# Mutating a nanobody against an Asp23/Gls24 family protein

The nanobody covers a mostly helical surface of its target, an Asp23/Gls24 family envelope stress response protein from Actinomycetes. Alanines and leucines form a nonpolar patch there, bordered by charged residues, strands and loops. All structures and binding effects described here are computed, not measured.

Target sequence: MSSHAGSADTDADLIAARVLAVPGVAGLHGGEFGEVATYLPGRRVLGVRLTDPGCAVHIVVAYPNNVVDVADAVHRAVAPLIAGPVTVTVEDVADSTAAAPADTLEGTSR

Starting nanobody: QVQLQESGGGLVQAGGSLRLSCAASGSISSSSFWGWYRQAPGKQREFVAISYGGRTDYAGSVKGRFTISRDNAKNTVYLQMNSLEPEDTAVYYCNVIVLMKPYWGQGTQVTVSA

Numbering runs sequentially along each chain, without an antibody scheme. Every mutation is in the nanobody, whose binding loops are CDR1, CDR2 and CDR3. Each variant is built from and compared with the working design, the best so far.

## Y52F + D57Y

In CDR2, Tyr52 rests against target Leu14, and Asp57 grazes target Leu81. What happens when one loses its hydroxyl and the other becomes aromatic?

Prediction: The variant ranks worse. It has no reliable modelled placement, so contacts cannot show which mutation is responsible.

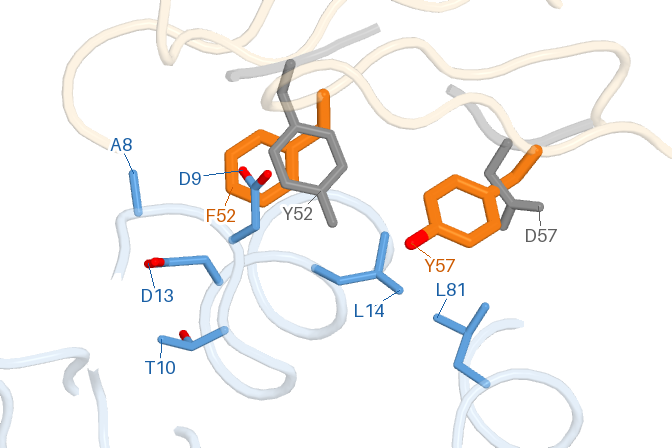
Y52F + D57Y near target Leu14 and Leu81, with old side chains gray, new ones orange and target residues blue. The close-ups each come from a single predicted structure, whose polar contacts are dashed; the text counts only contacts that most of the models share.

## R55Y + P102L

Arg55 in CDR2 lies against target Thr10, while Pro102 in CDR3 brushes target Leu20. How do tyrosine and leucine fare instead?

Prediction: This pair is predicted to weaken binding greatly, and its position on the target is uncertain. Losing a positive charge or proline's backbone restraint could contribute.

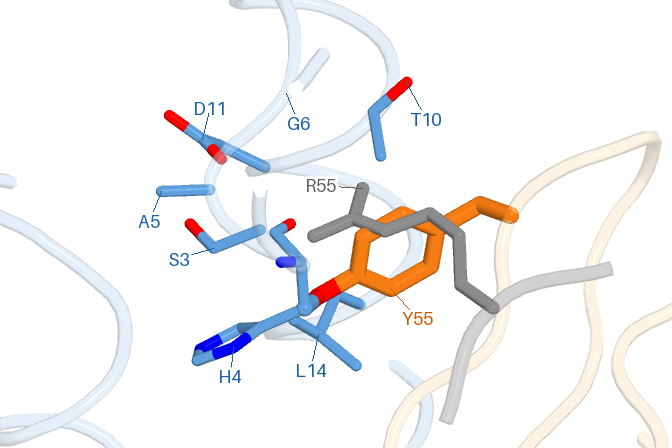
R55Y near target Thr10, Asp11 and Leu14.

## F33R + Y52P + D57V + P102L

Phe33 in CDR1 covers target Asp13 and Ala17, and Tyr52 meets target Leu14. Asp57 and Pro102 skim target Leu81 and Leu20, respectively. What if all four change?

Prediction: The combination is predicted to be harmful. No dependable arrangement emerges; removing both aromatic rings from the helix face is one plausible cause.

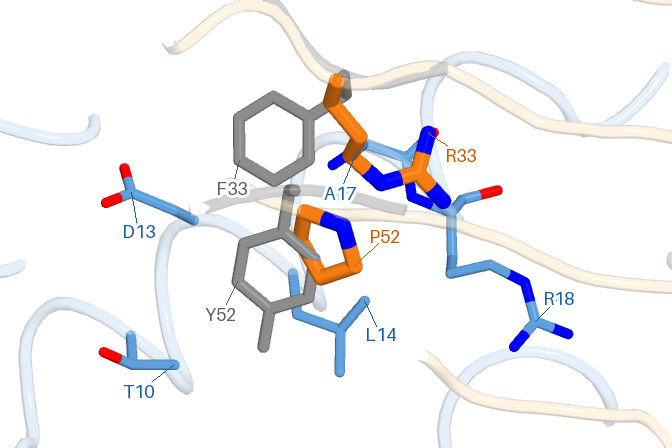
F33R + Y52P overlaid on the earlier design's pose, near target Asp13, Leu14 and Ala17.

## Y52R + I97T

Tyr52 contacts target Leu14, and Ile97 in CDR3 sits against target Ala17 and Leu20. What do the more polar arginine and threonine do here?

Prediction: The nanobody is predicted to bind worse. Its new contacts are unresolved, but polar groups may be a poor match for this nonpolar patch.

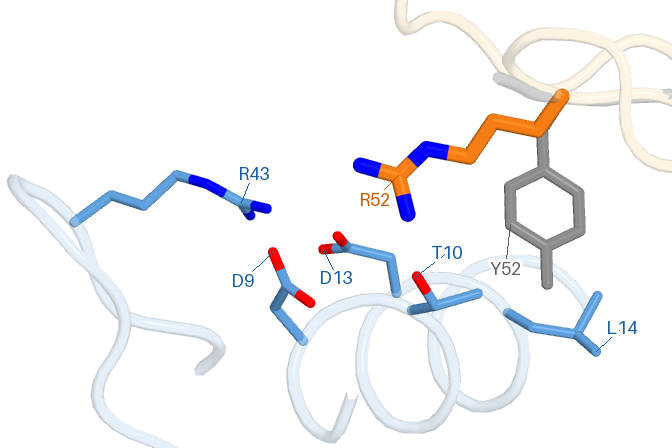
Y52R overlaid on the earlier design's pose, near target Asp13 and Leu14.

## Y52N + I97K

What if Tyr52, on target Leu14, becomes a small amide, while Ile97, on target Ala17 and Leu20, becomes lysine?

Prediction: This variant also ranks worse and cannot be placed reliably. Asparagine offers less packing surface, and burying lysine's charge would probably be costly.

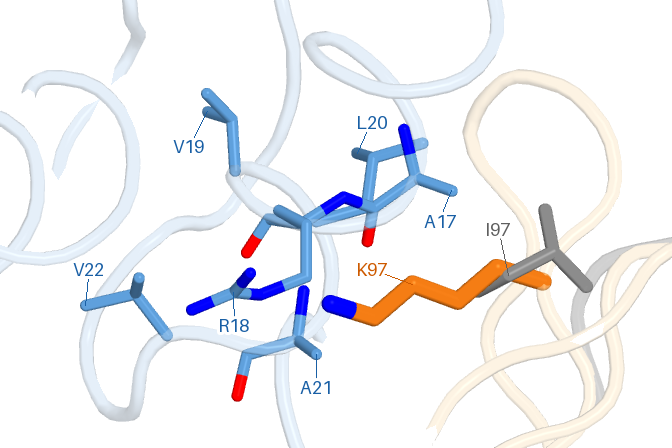
I97K overlaid on the earlier design's pose, near target Ala17, Leu20 and Ala21.

## R55K + M100Y

Arg55 touches target Thr10, and Met100 in CDR3 lies across target Ala16 and Leu20. What comes of keeping the first residue's charge and giving the second a ring?

Prediction: The pair is predicted to strengthen binding and enters the working design. Lys55 hydrogen-bonds to target Thr10. Tyr100 contacts target Leu20 and Val45 and hydrogen-bonds to the backbone of target Arg44, reaching from helix to strand. The added hydrogen bonds may explain the gain, though neither mutation is tested alone.

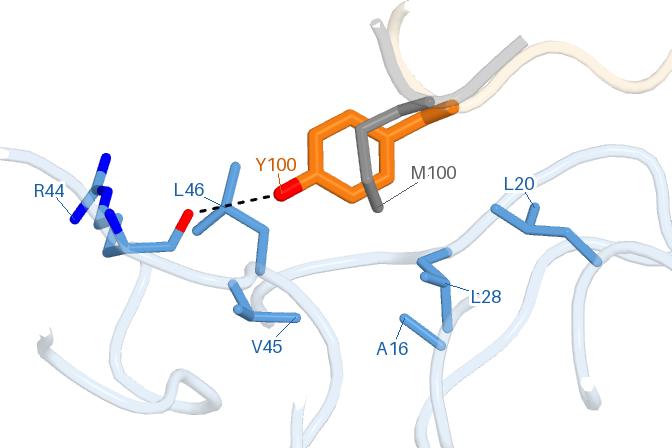
M100Y near target Ala16, Leu20, Arg44 and Val45.

## G53S + V98Q

Neither Gly53 in CDR2 nor Val98 in CDR3 keeps a lasting contact with the target. Does making them polar matter?

Prediction: The variant ranks better, and both mutations carry forward. Ser53 and Gln98 make no consistent target contact either, so the interface does not explain the gain. An effect on loop shape is possible.

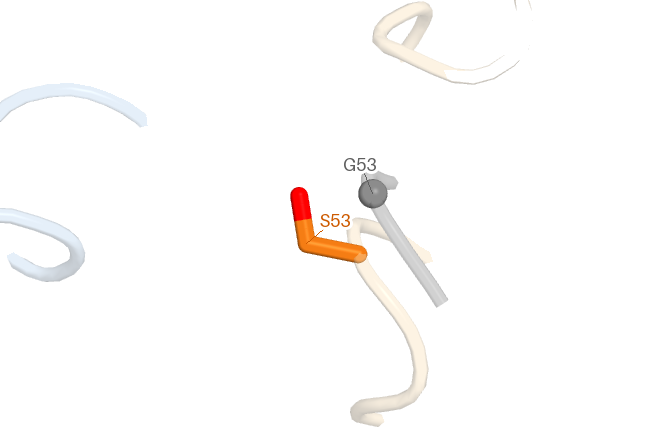
G53S, with no target residue near enough to draw.

## I50V + K101Q

Ile50 in CDR2 leans on target Leu14, while Lys101 in CDR3 has no regular target partner. What follows from shortening one and neutralizing the other?

Prediction: Together they are predicted to be harmful, and the working design stays. Val50 only grazes target Leu14, although binder Asp57 gains a salt bridge to target Arg18. With contacts both lost and gained, the cause is unclear and could lie with either mutation.

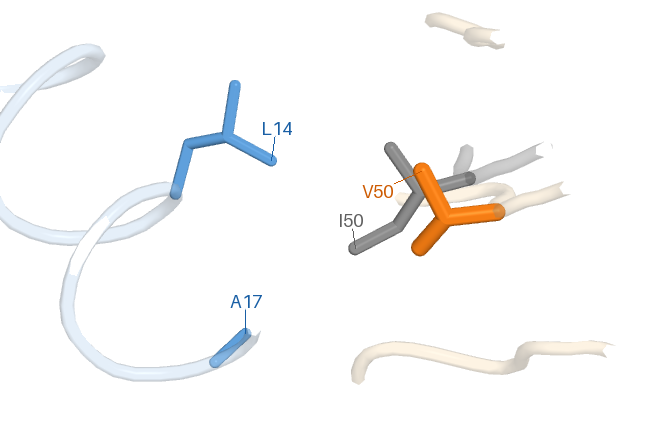
I50V near target Leu14 and Ala17.

## F33W + I50T

Phe33 now spans target Asp13, Leu14 and Ala17, and Ile50 shares that leucine. How does a larger ring fare alongside a small polar residue?

Prediction: This variant is predicted to bind far worse, with no trustworthy placement. Tryptophan may crowd the helix, while threonine may cover the target leucine poorly.

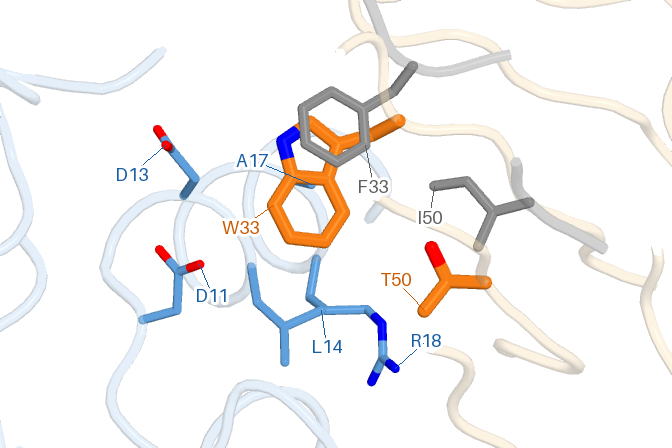
F33W + I50T near target Asp13, Leu14, Ala17 and Arg18.

## S32A + W34M + I50V + K101F

Ser32 and Trp34 in CDR1, like Lys101, lack stable target contacts, whereas Ile50 meets target Leu14. What happens with nonpolar replacements at all four?

Prediction: The set is predicted to be helpful and becomes the working design. Phe101 settles against Pro101 in a target loop. Val50 brushes target Leu14 and Arg18, while Ala32 and Met34 find no lasting partner. Elsewhere, binder Asp57 forms a salt bridge with target Arg18, and binder Ile97 reaches target Ala21.

Aromatic rings pair well with proline, which may contribute. I50V and the salt bridge also appear in the lower-ranking I50V + K101Q, so they do not ensure a gain.

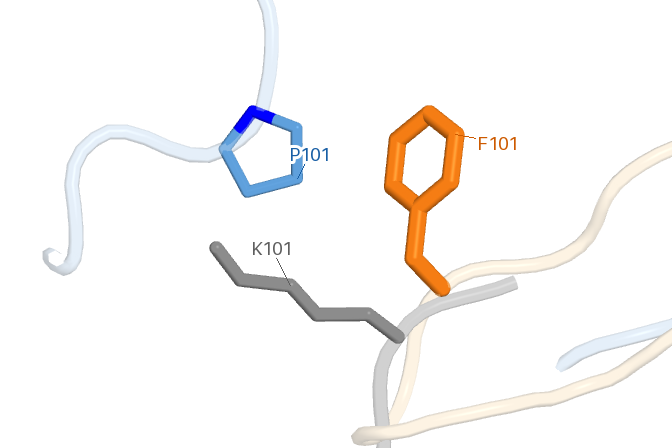
K101F beside target Pro101.

## Y52P + I97V + F101W + P102Y

Tyr52 now touches target Leu14 and hydrogen-bonds to target Asp11. Ile97 covers target Ala17, Leu20 and Ala21, Phe101 meets target Pro101, and Pro102 skims target Leu20. What does replacing all four do?

Prediction: The variant ranks far worse, and its binding geometry is unresolved. Proline cannot supply tyrosine's hydrogen bond, valine offers less surface, and adding or removing prolines may reshape both loops.

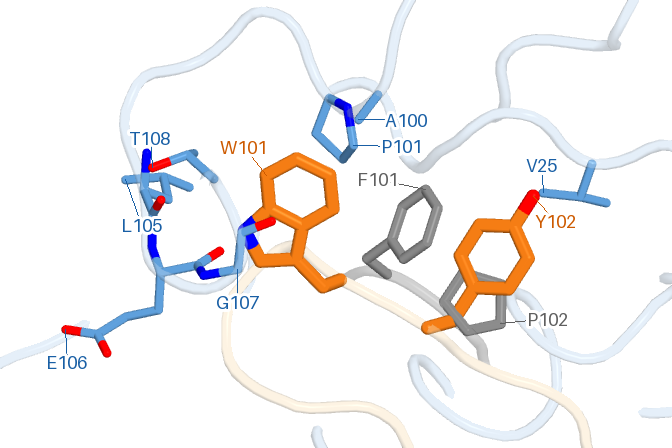
F101W + P102Y overlaid on the earlier design's pose, near target Pro101 and Leu105.

## Y52W + Y100N

Tyr52 engages target Asp11 and Leu14, while Tyr100 now rests on target Leu20 and Leu28. What if the first grows and the second shrinks?

Prediction: The exchange is predicted to be harmless, ranking about the same, and is not carried forward. Trp52 keeps target Leu14 and Asn100 keeps target Leu20, but their contacts with target Asp11 and Leu28 disappear. Those contacts may be dispensable, or the mutations may offset each other.

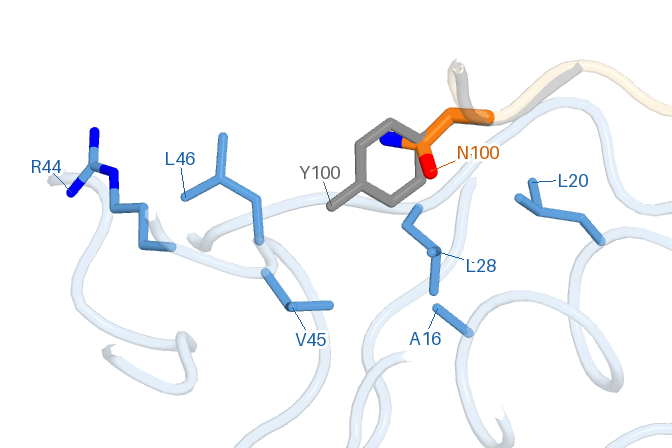
Y100N near target Leu20, Leu28 and Val45.

## F33L + Y103D

Phe33 lies over target Asp13, Leu14 and Ala17; Tyr103 in CDR3 has no persistent target contact. How do leucine and aspartate compare?

Prediction: They are predicted to weaken binding sharply, leaving no credible placement. Leucine may not reproduce the ring's flat packing, though the new charge could also disturb CDR3.

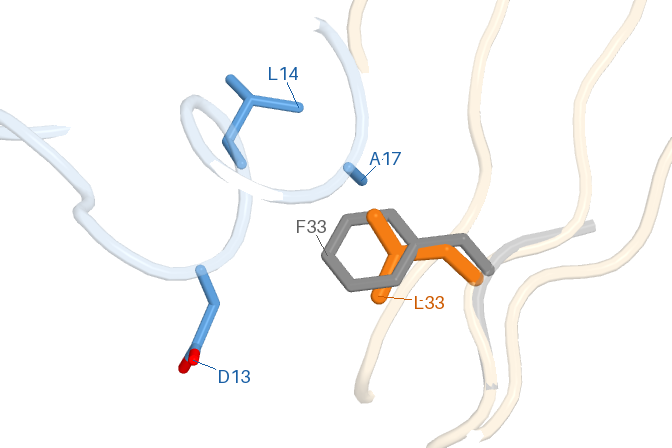
F33L overlaid on the earlier design's pose, near target Asp13, Leu14 and Ala17.

## F33H + I97V

Phe33 and Ile97 together cover target Asp13, Leu14, Ala17, Leu20 and Ala21. What is the effect of a polar ring and a shorter branched chain?

Prediction: The result ranks far worse. His33 touches target Leu14 and Ala17 and hydrogen-bonds to target Asp9, while Val97 retains only target Ala17. The nanobody shifts: its Tyr100 gains target Val45, but its Tyr52 and Lys55 lose their hydrogen bond and salt bridge to target Asp11. The new contacts apparently cannot make up for these losses.

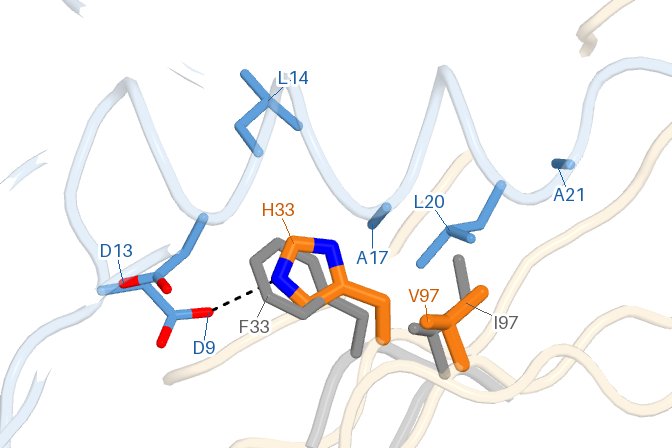
F33H + I97V near target Asp9, Leu14, Ala17, Leu20 and Ala21.

## I97V + F101Q

Ile97 spans target Ala17, Leu20 and Ala21, and Phe101 lies on target Pro101. What happens with valine and glutamine when binder Phe33 stays intact?

Prediction: This variant is predicted to bind far worse. Val97 keeps only target Ala17, and Gln101 has no stable partner. The nanobody moves again, separating its Tyr52 and Lys55 from target Asp11, although Tyr100 gains target Ala16 and Val45 and a hydrogen bond to target Asp13. The repeated pattern suggests that isoleucine's extra carbon helps seat the binder, but I97V is never tested alone.

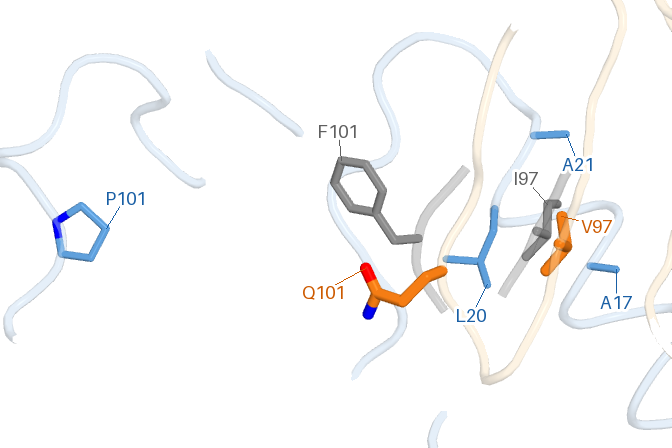
I97V + F101Q near target Ala17, Leu20, Ala21 and Pro101.

## F33Y + L99R

Phe33 sits on target Asp13, Leu14 and Ala17, and Leu99 in CDR3 meets target Leu105. What do an added hydroxyl and a positive charge bring?

Prediction: The pair is predicted to be very harmful, and its contacts cannot be assigned. The hydroxyl may lack room, or arginine may spoil the leucine pairing.

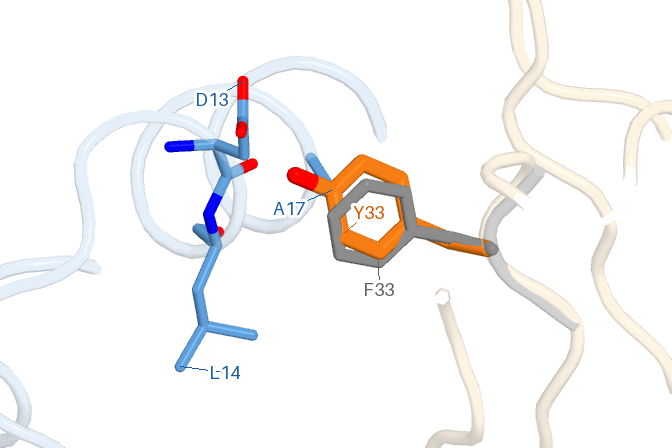
F33Y overlaid on the earlier design's pose, near target Asp13, Leu14 and Ala17.

## F33M + Y100D

Phe33 contacts target Asp13, Leu14 and Ala17, while Tyr100 contacts target Leu20 and Leu28. How do flexible methionine and acidic aspartate perform?

Prediction: The variant ranks far worse and lacks a reliable arrangement. Methionine may fit less snugly than the ring, and aspartate's charge may suit the target leucines less than neutral asparagine does.

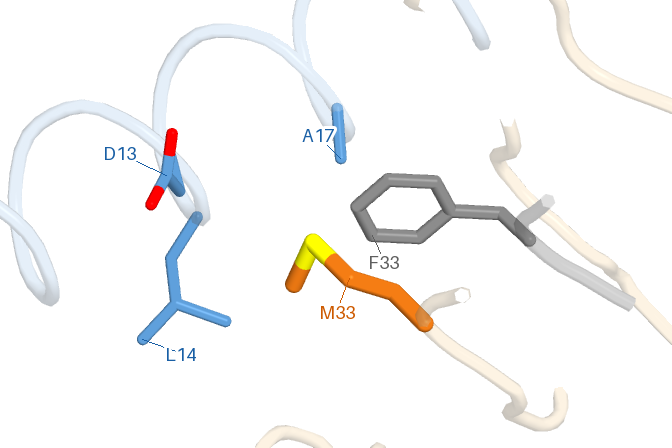
F33M near target Asp13, Leu14 and Ala17.

## The final design

The best design is the one produced by S32A + W34M + I50V + K101F, which also carries R55K + M100Y and G53S + V98Q. It ranks far better than the start, and its predicted interface is moderately confident.

Final nanobody: QVQLQESGGGLVQAGGSLRLSCAASGSISSSAFMGWYRQAPGKQREFVAVSYSGKTDYAGSVKGRFTISRDNAKNTVYLQMNSLEPEDTAVYYCNVIQLYFPYWGQGTQVTVSA

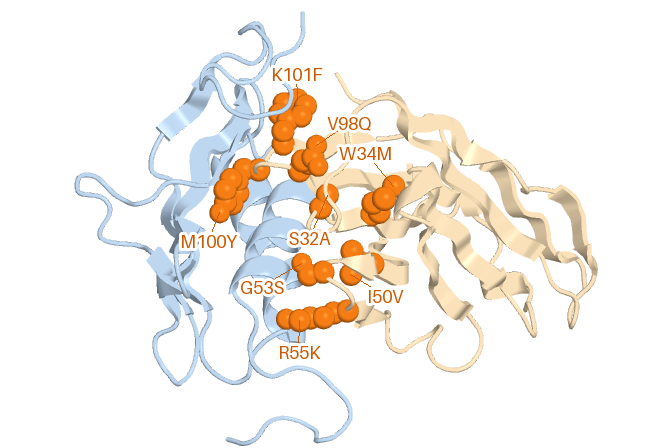
The final complex, with the target pale blue, the binder pale orange and side chains that differ from the start as orange spheres.

## What this target wants from a binder

The predictions favor close nonpolar packing along the helix: binder Phe33 on target Asp13, Leu14 and Ala17, and binder Ile97 on target Ala17, Leu20 and Ala21. Every variant altering either position ranks worse, although mutations always come in groups, so individual roles remain inferences. The nanobody's unvaried framework adds Tyr37 and Trp104 against target Ala21, and Phe47 against target Arg18.

Around this core, the predictions favor complementary charges, with binder Lys55 facing target Asp11 and binder Asp57 facing target Arg18. Binder position 52 appears to suit tyrosine or tryptophan over target Leu14. In CDR3, Leu99 and Phe101 extend nonpolar contact to target Leu105 and Pro101. Binder Tyr100 covers target Leu20 and Leu28, though asparagine is tolerated there alongside Y52W.

The predictions argue against resizing binder Phe33 or Ile97, even conservatively, putting proline at binder position 52, or placing charges against the target's nonpolar patches.